# Antibody Fv variants against Endonuclease V

The target was Endonuclease V from unclassified Caudoviricetes.

Target sequence: MTRINLVPPSELHDKHLRAEYFELPRVFTAVGKLVLKGRTPQHYAHFKEYRFGHGHVSFFYTRLNFLQTRFSLLVHELISRGVNVNRYSIVNSEIPFEWYGVWTPTQQDIDLSRSRINERLEQMGVL

Starting Fv, with heavy (HC) and light (LC) chains each numbered sequentially: VH: EVQLVQSGAEVKKPGESLKISCKGSGYNFTRYFVAWVRQMPGKGLEWMGMIYAKKSIIRYSPSFQGQVTISADKSITTAYLQWSSLKASDTAMYYCARPSEEGFQALEYWGQGTLVTVSS VL: DIVMTQTPLSSPVTLGQPASISCRSSQSIDPDSFFFSLSWLQQRPGQPPRLLIYKISNRYSGVPDRFSGSGAGTDFTLKISRVEAEDVGVYYCMQTDRGLSTFGGGTKVEIK

Folding the sequences together gives this model.
Amino acid sequence: MTRINLVPPSELHDKHLRAEYFELPRVFTAVGKLVLKGRTPQHYAHFKEYRFGHGHVSFFYTRLNFLQTRFSLLVHELISRGVNVNRYSIVNSEIPFEWYGVWTPTQQDIDLSRSRINERLEQMGVL
Amino acid sequence: EVQLVQSGAEVKKPGESLKISCKGSGYNFTRYFVAWVRQMPGKGLEWMGMIYAKKSIIRYSPSFQGQVTISADKSITTAYLQWSSLKASDTAMYYCARPSEEGFQALEYWGQGTLVTVSS
Amino acid sequence: DIVMTQTPLSSPVTLGQPASISCRSSQSIDPDSFFFSLSWLQQRPGQPPRLLIYKISNRYSGVPDRFSGSGAGTDFTLKISRVEAEDVGVYYCMQTDRGLSTFGGGTKVEIK
């Protein structure tokens, strides 16, 4: 399942950084399929809050500008950790610009994201 | 086809400066690290460091930090290894290498080497 | 600092017989191949090194199937099932962790 974190990529463990890098583009693939089915951003306007579980990915369907920016930050962090990448940016000309919404996380959103990352680190035995 | 072509052999005296080059071709130079490897006469391989030219991100081996300068000129797809003051102990073969396409899995492509001889 | 210890230092081998080269890492190696790798290089006399094995056990393009790599944790092995004259040279293991790389000391394979 795709998970979008909100902490700076420098805070991510290698495994979480890698996972987000590979998973984030899947949101664009999903939106592309929705566009082909005739869906519009209005169909997803009710996803108004960052959350985990149901609605996590759907919240981002209309906020693709945020995700493009997030992806570039992930790429920069991977490179600073000595890792080559094949994908430098996300471009999908078949997605109308109306899906590319901007969004600024609140501090509460960021705190939620960091809390979940810390839970995963504890489960891995990395504190 | 991917190629790394290094500058020619150098004969130098202690205290002189030197800058050797590694020109990459056949690939997008700015999307890959270029690594430098030393091989002293009769000895094994030593990893010196690497550079990612697009962002000028440079990583040095602790043994070579402060001893050499790694740089690049992305406009001519060239990486450099540079000494401000050579020592006789810098006599070695120097290779550049490009790592694999995704991840940093292996040194996939190698230059032909540049022999540096430093003697009084 | 990670230390890669290679044994033996020299491996004289009769043509057609196997050779086995060991590499031990001072730290356990994470099997996540995205940030970490263990590879094997061959350096024939007078030539630059060339890649033989990447990601512990994968043969690089053009490498004969008599070469194989294996291992986990701290212990890794390169095997040559039937040594040929062109296999003479020095073999290095290389560990990479987040771009920082370390070579083993090398193993010279020669025909006796």

All structures and binding effects described here were computed, and none was measured.

## Candidate 1: LC Asp32→Gln

Once LC Asp32→Gln was introduced, the Fv was predicted to bind far more weakly. In the parent sequence, this CDR-L1 aspartate formed a salt bridge with target Arg18. The variant could not be placed reliably on the target. Glutamine is polar but neutral, so the lost charge pairing was a likely cause. Aspartate was retained.

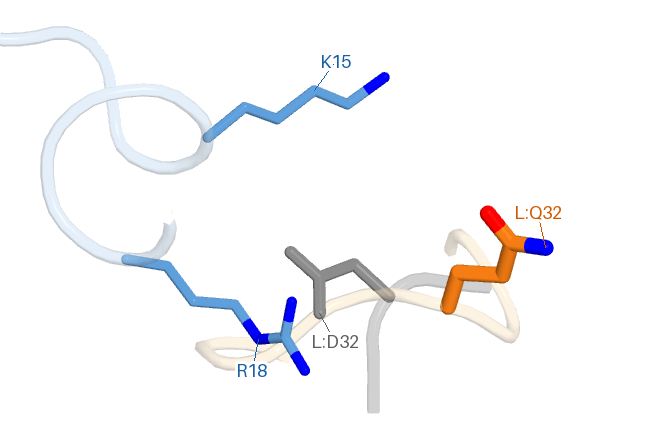
LC Asp32→Gln near target Lys15 and Arg18, with the old side chain gray, the new one orange and target residues blue. Dashes in these pictures mark polar contacts in a single prediction; the text counts only contacts that most of the models share.

## Candidate 2: LC Asp32→Leu

With LC Asp32→Leu in place, the modelled binder fell far short of the parent sequence. Leucine cannot form the salt bridge to target Arg18, and no dependable binding mode emerged. Polar and nonpolar neutral replacements had now fared alike, suggesting that the negative charge mattered. Aspartate again stayed.

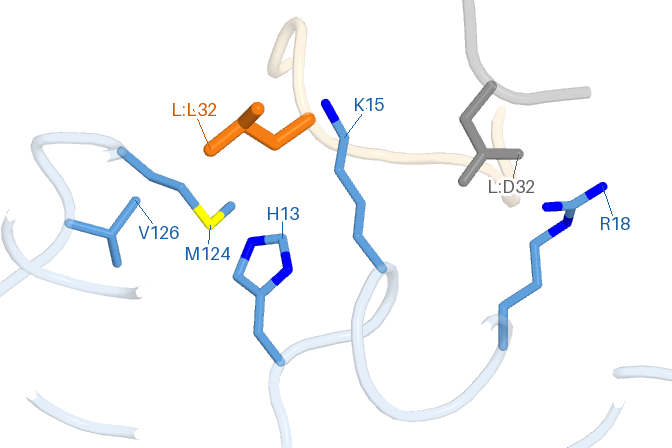
LC Asp32→Leu, overlaid on the parent pose, near target His13, Lys15 and Arg18.

## Candidate 3: LC Gly99→Tyr

Engineered into the parent sequence, LC Gly99→Tyr greatly loosened predicted binding. The CDR-L3 glycine had only grazed target Arg81 and Gly82, and the variant's position on the target was uncertain. A large ring may not have fitted here, or the loop may have needed glycine's backbone freedom. The replacement was dropped.

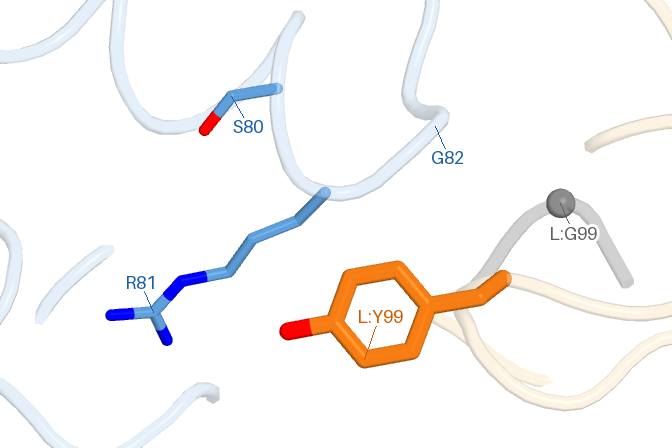
LC Gly99→Tyr, overlaid on the parent pose, near target Ser80, Arg81 and Gly82.

## Candidate 4: LC Arg98→Tyr

LC Arg98→Tyr on the binder sent predicted binding far below that of the parent sequence. The CDR-L3 arginine had formed a salt bridge with Asp14, in a target helix. Tyrosine offers no positive charge to pair with that carboxylate, which may explain why no trustworthy complex was obtained. Arginine was kept.

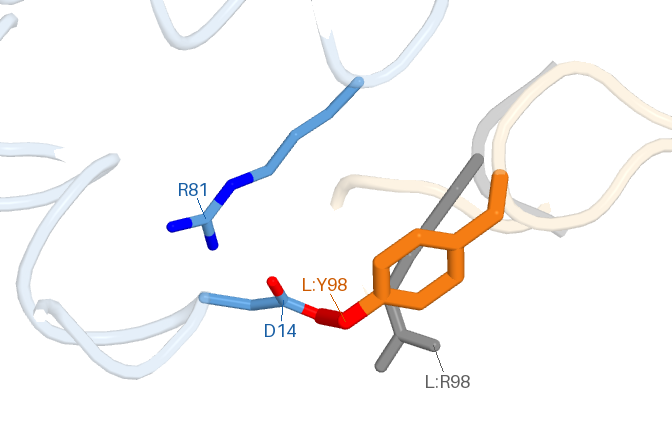
LC Arg98→Tyr beside target Asp14 and Arg81.

## Candidate 5: HC Tyr52→His

If HC Tyr52→His was made, binding was expected to be better. The CDR-H2 tyrosine had rested against target Ile79. Histidine kept that contact and also lay against target Tyr88, forming a hydrogen bond with it. Its smaller ring, with nitrogens able to donate or accept hydrogen bonds, plausibly suited this spot better.

Elsewhere, HC Arg31 gained a hydrogen bond to the backbone of target Asn86, HC Lys55 met target Ile79, and HC Glu102 settled against target Tyr21. A backbone hydrogen bond between HC Gly103 and target Asn84 was lost. This candidate became the parent sequence.

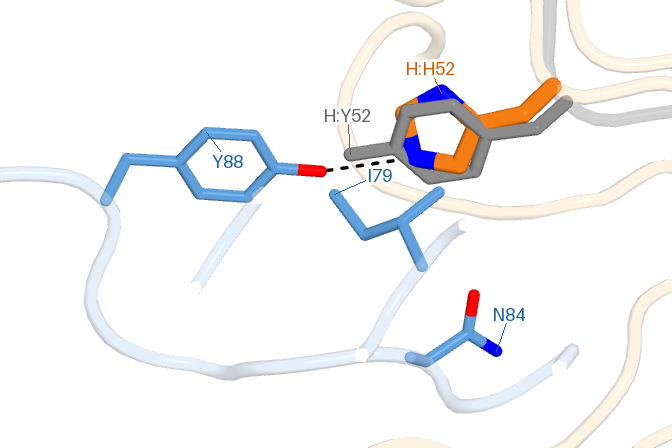
HC Tyr52→His with target Ile79, Asn84 and Tyr88.

## Candidate 6: HC Arg31→Leu

Once HC Arg31→Leu was introduced, the Fv became a much weaker binder in the prediction. The CDR-H1 arginine had leaned on target Tyr88 and hydrogen-bonded to the backbone of target Asn86. Leucine preserved only the Tyr88 contact, and neighbouring HC Tyr32 lost touch with target Asn84. A long side chain with a polar tip seemed to suit this target loop better than a purely hydrophobic one. Arginine remained.

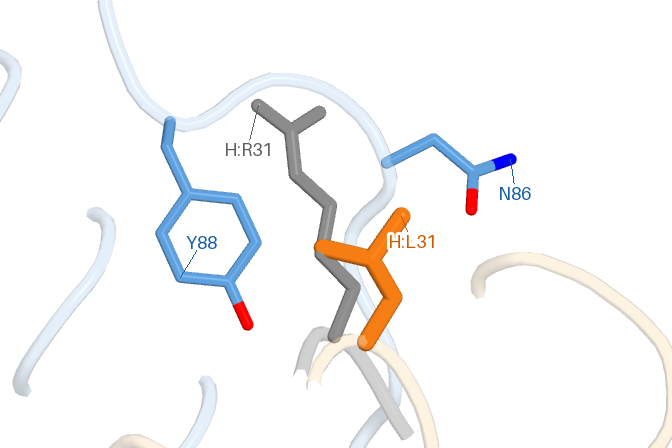
HC Arg31→Leu with target Asn86 and Tyr88.

## Candidate 7: LC Phe35→Lys

With LC Phe35→Lys in place, the binder was predicted to underperform the parent sequence by a wide margin. The CDR-L1 phenylalanine had nestled against target Asp14, Leu78, Arg81 and Val83. The lysine variant had no well-defined placement. Putting a charge beside hydrophobic Leu78 and Val83, while removing the ring that covered them, was probably costly. Lysine was not carried forward.

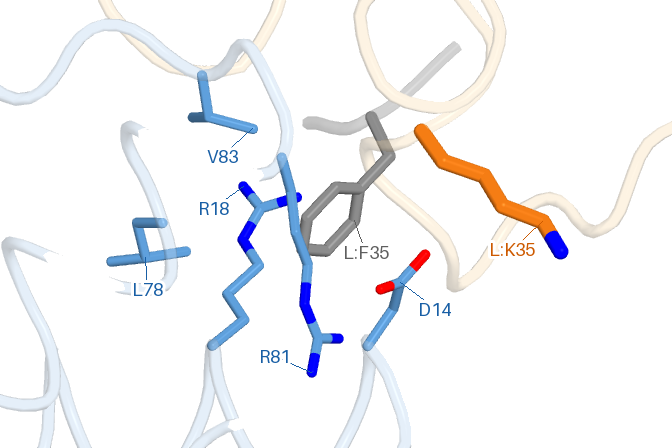
LC Phe35→Lys among target Asp14, Arg18, Leu78, Arg81 and Val83.

## Candidate 8: LC Phe35→Gly

Built into the parent sequence, LC Phe35→Gly sharply loosened computed binding. Glycine left no side chain to cover the same patch, and the complex again could not be modelled with confidence. Because glycine adds no charge, loss of the ring was the simplest explanation for both results at this position. Phenylalanine stayed.

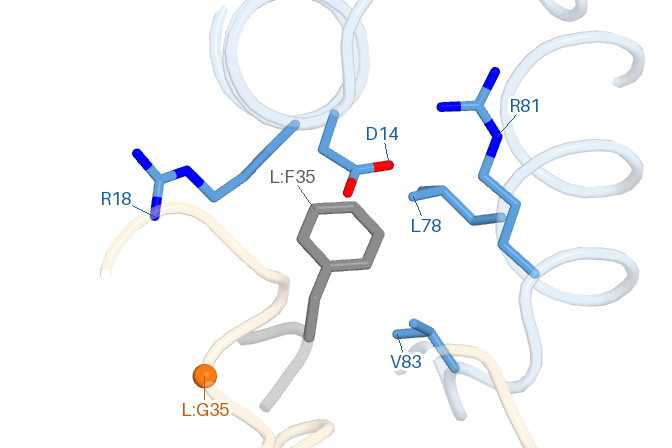
LC Phe35→Gly, overlaid on the parent pose, among target Asp14, Arg18, Leu78, Arg81 and Val83.

## Candidate 9: HC Ser100→His

HC Ser100→His on the binder brought predicted binding steeply down from the parent sequence. This CDR-H3 serine had hydrogen-bonded to target Asn84 through its backbone, and the variant gave no reliable arrangement. Histidine has the same backbone groups, so the contacts did not explain the result, although its bulk may have disturbed the loop. Serine was retained.

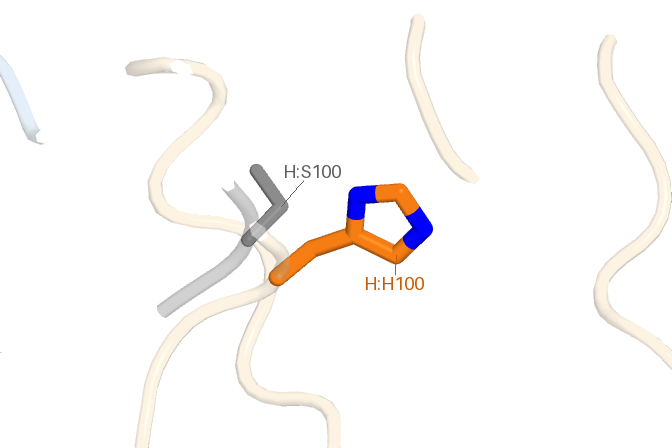
HC Ser100→His, with no target residue close enough to be drawn.

## Candidate 10: HC Ile57→Phe

If HC Ile57→Phe was made, binding was expected to be poorer. The CDR-H2 isoleucine had touched Ile79 and Ser80 on a target helix, whereas phenylalanine reached only Ser80. The branched aliphatic side chain apparently fitted against target Ile79 better than a larger, flat ring. The parent sequence was unchanged.

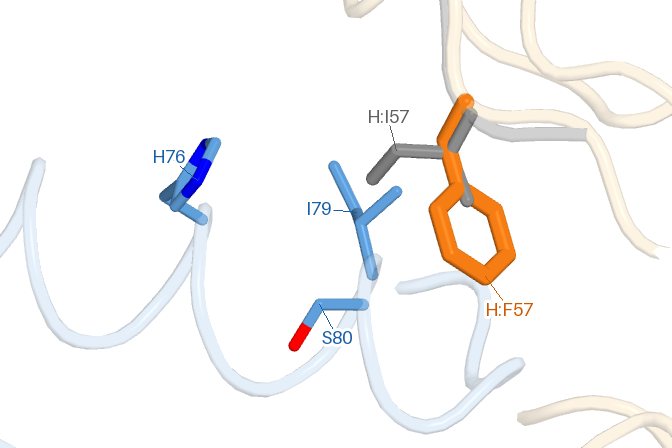
HC Ile57→Phe with target His76, Ile79 and Ser80.

## Candidate 11: HC Lys55→Phe

Once HC Lys55→Phe was introduced, the Fv became a tighter binder in the model. The CDR-H2 lysine had contacted only target Ile79, while phenylalanine spread across target Val75, His76, Ile79 and Tyr88. This largely hydrophobic and aromatic surface probably favored a ring over a flexible, charged chain.

HC Arg59 also gained a hydrogen bond to the backbone of target Arg81, and LC Phe35 met target Arg18. Target Asn84 lost its contact with HC Tyr32 and its hydrogen bond with the HC Phe33 backbone. The bond from HC Arg31 to target Asn86 disappeared too, suggesting that it alone had not accounted for that arginine's value. This candidate became the parent sequence.

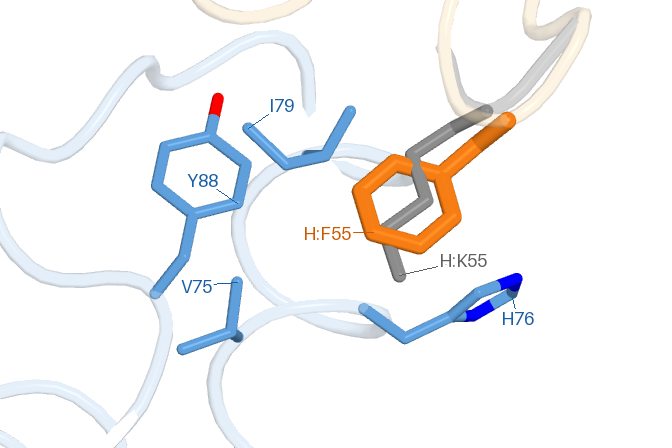
HC Lys55→Phe with target Val75, His76, Ile79 and Tyr88.

## Candidate 12: HC Phe33→Tyr

With HC Phe33→Tyr in place, the modelled binder underperformed the parent sequence. The CDR-H1 phenylalanine had lain against target Ile79, Gly82 and Asn84. Tyrosine held on to Ile79 and Gly82 and hydrogen-bonded to the Ile79 backbone, but gave up Asn84. The HC Ser100 backbone gained a bond to target Asn84, while HC Arg59 lost its bond to target Arg81. The new hydrogen bonds may not have repaid the cost of accommodating a hydroxyl. Phenylalanine was kept.

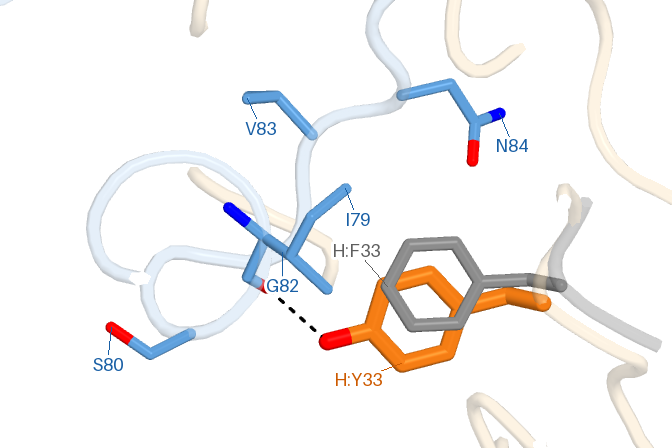
HC Phe33→Tyr with target Ile79, Ser80, Gly82, Val83 and Asn84.

## Candidate 13: LC Gly99→Ala

Engineered into the parent sequence, LC Gly99→Ala loosened predicted binding. Where glycine had brushed target Arg81 and Gly82, alanine made a backbone-to-backbone hydrogen bond with Arg81. HC Arg59 switched its bond from the backbone of target Arg81 to that of Ser80, and HC Ser100 and Glu102 gained contacts with target Asn84.

These contacts did not explain the decline. Together with the larger loss for tyrosine, it suggested limited room or a loop shape that favored glycine. Alanine was set aside.

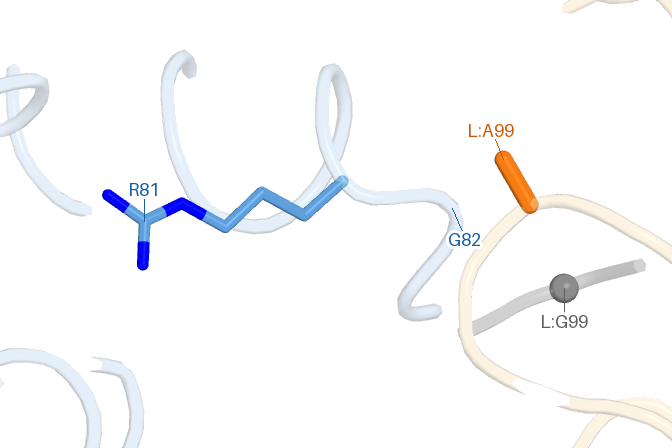
LC Gly99→Ala beside target Arg81 and Gly82.

## Candidate 14: HC Phe33→Leu

HC Phe33→Leu on the binder left computed binding far below that of the parent sequence. Leucine kept the contact with target Gly82 but lost Ile79 and Asn84. HC Tyr32 and the HC Ser100 backbone picked up target Asn84, apparently without compensating. Since tyrosine had cost less, the position seemed to need an aromatic ring, preferably without a hydroxyl. Phenylalanine remained.

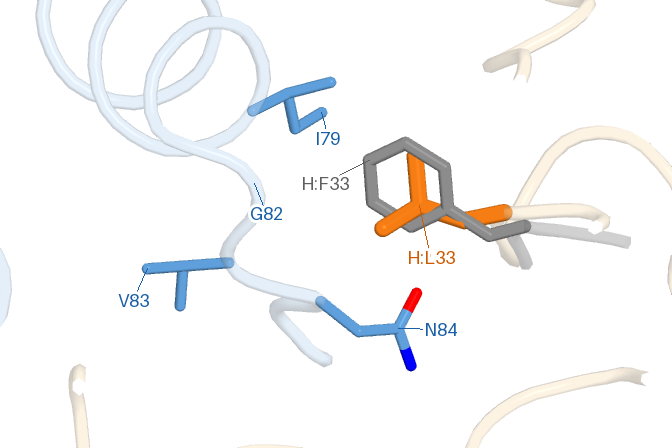
HC Phe33→Leu with target Ile79, Gly82, Val83 and Asn84.

## Candidate 15: HC Pro99→Leu

If HC Pro99→Leu was made, binding was expected to be better. The CDR-H3 proline had made no consistent target contact, whereas leucine hydrogen-bonded through its backbone to target Asn84. HC Tyr32 regained contact with that asparagine, and HC Phe33 bonded to it through its backbone and reached target Val83. HC Arg59 lost its bond to target Arg81. Releasing proline's backbone constraint may have mattered more than the leucine side chain itself. The replacement was carried forward.

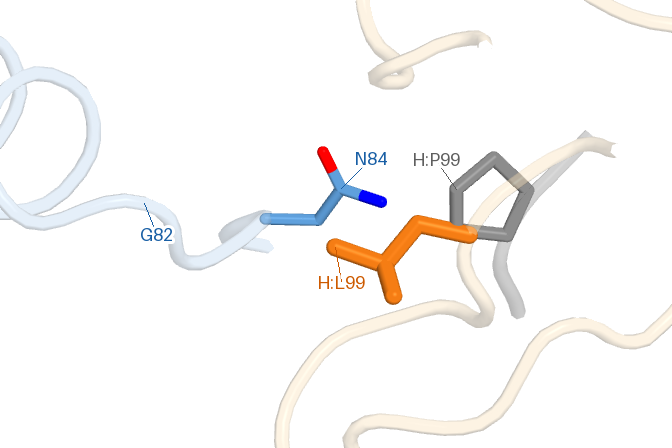
HC Pro99→Leu with target Gly82 and Asn84.

## Final design: HC Tyr52→His, Lys55→Phe and Pro99→Leu

Candidate 15 was the best overall. It was predicted to bind far better than the starting Fv, with a confidently modelled interface.

Final sequence: VH: EVQLVQSGAEVKKPGESLKISCKGSGYNFTRYFVAWVRQMPGKGLEWMGMIHAKFSIIRYSPSFQGQVTISADKSITTAYLQWSSLKASDTAMYYCARLSEEGFQALEYWGQGTLVTVSS VL: DIVMTQTPLSSPVTLGQPASISCRSSQSIDPDSFFFSLSWLQQRPGQPPRLLIYKISNRYSGVPDRFSGSGAGTDFTLKISRVEAEDVGVYYCMQTDRGLSTFGGGTKVEIK

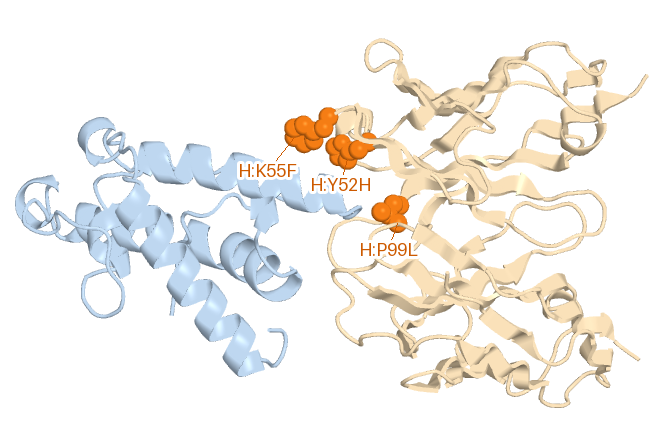
The final complex, with the target pale blue, the binder pale orange and side chains that differ from the start as orange spheres.

## What this target wants from a binder

On the light chain, the predictions favored complementary charges: LC Asp32 opposite target Arg18, and LC Arg98 opposite target Asp14. They also favored the LC Phe35 ring over target Leu78 and Val83, and glycine at LC 99.

Around target Ile79 and Tyr88, they preferred phenylalanine at HC 33 and 55, a hydrogen-bonding histidine at HC 52, branched isoleucine at HC 57 and arginine at HC 31. Target Asn84 was held largely by binder backbone groups, with leucine preferred to proline at HC 99 and serine to histidine at HC 100.

The predictions argued against neutralizing either salt bridge, removing the rings at LC 35 or HC 33, putting leucine at HC 31, and adding bulk at LC 99, HC 57 or HC 100. Even a new hydrogen bond did not justify tyrosine at HC 33 or alanine at LC 99.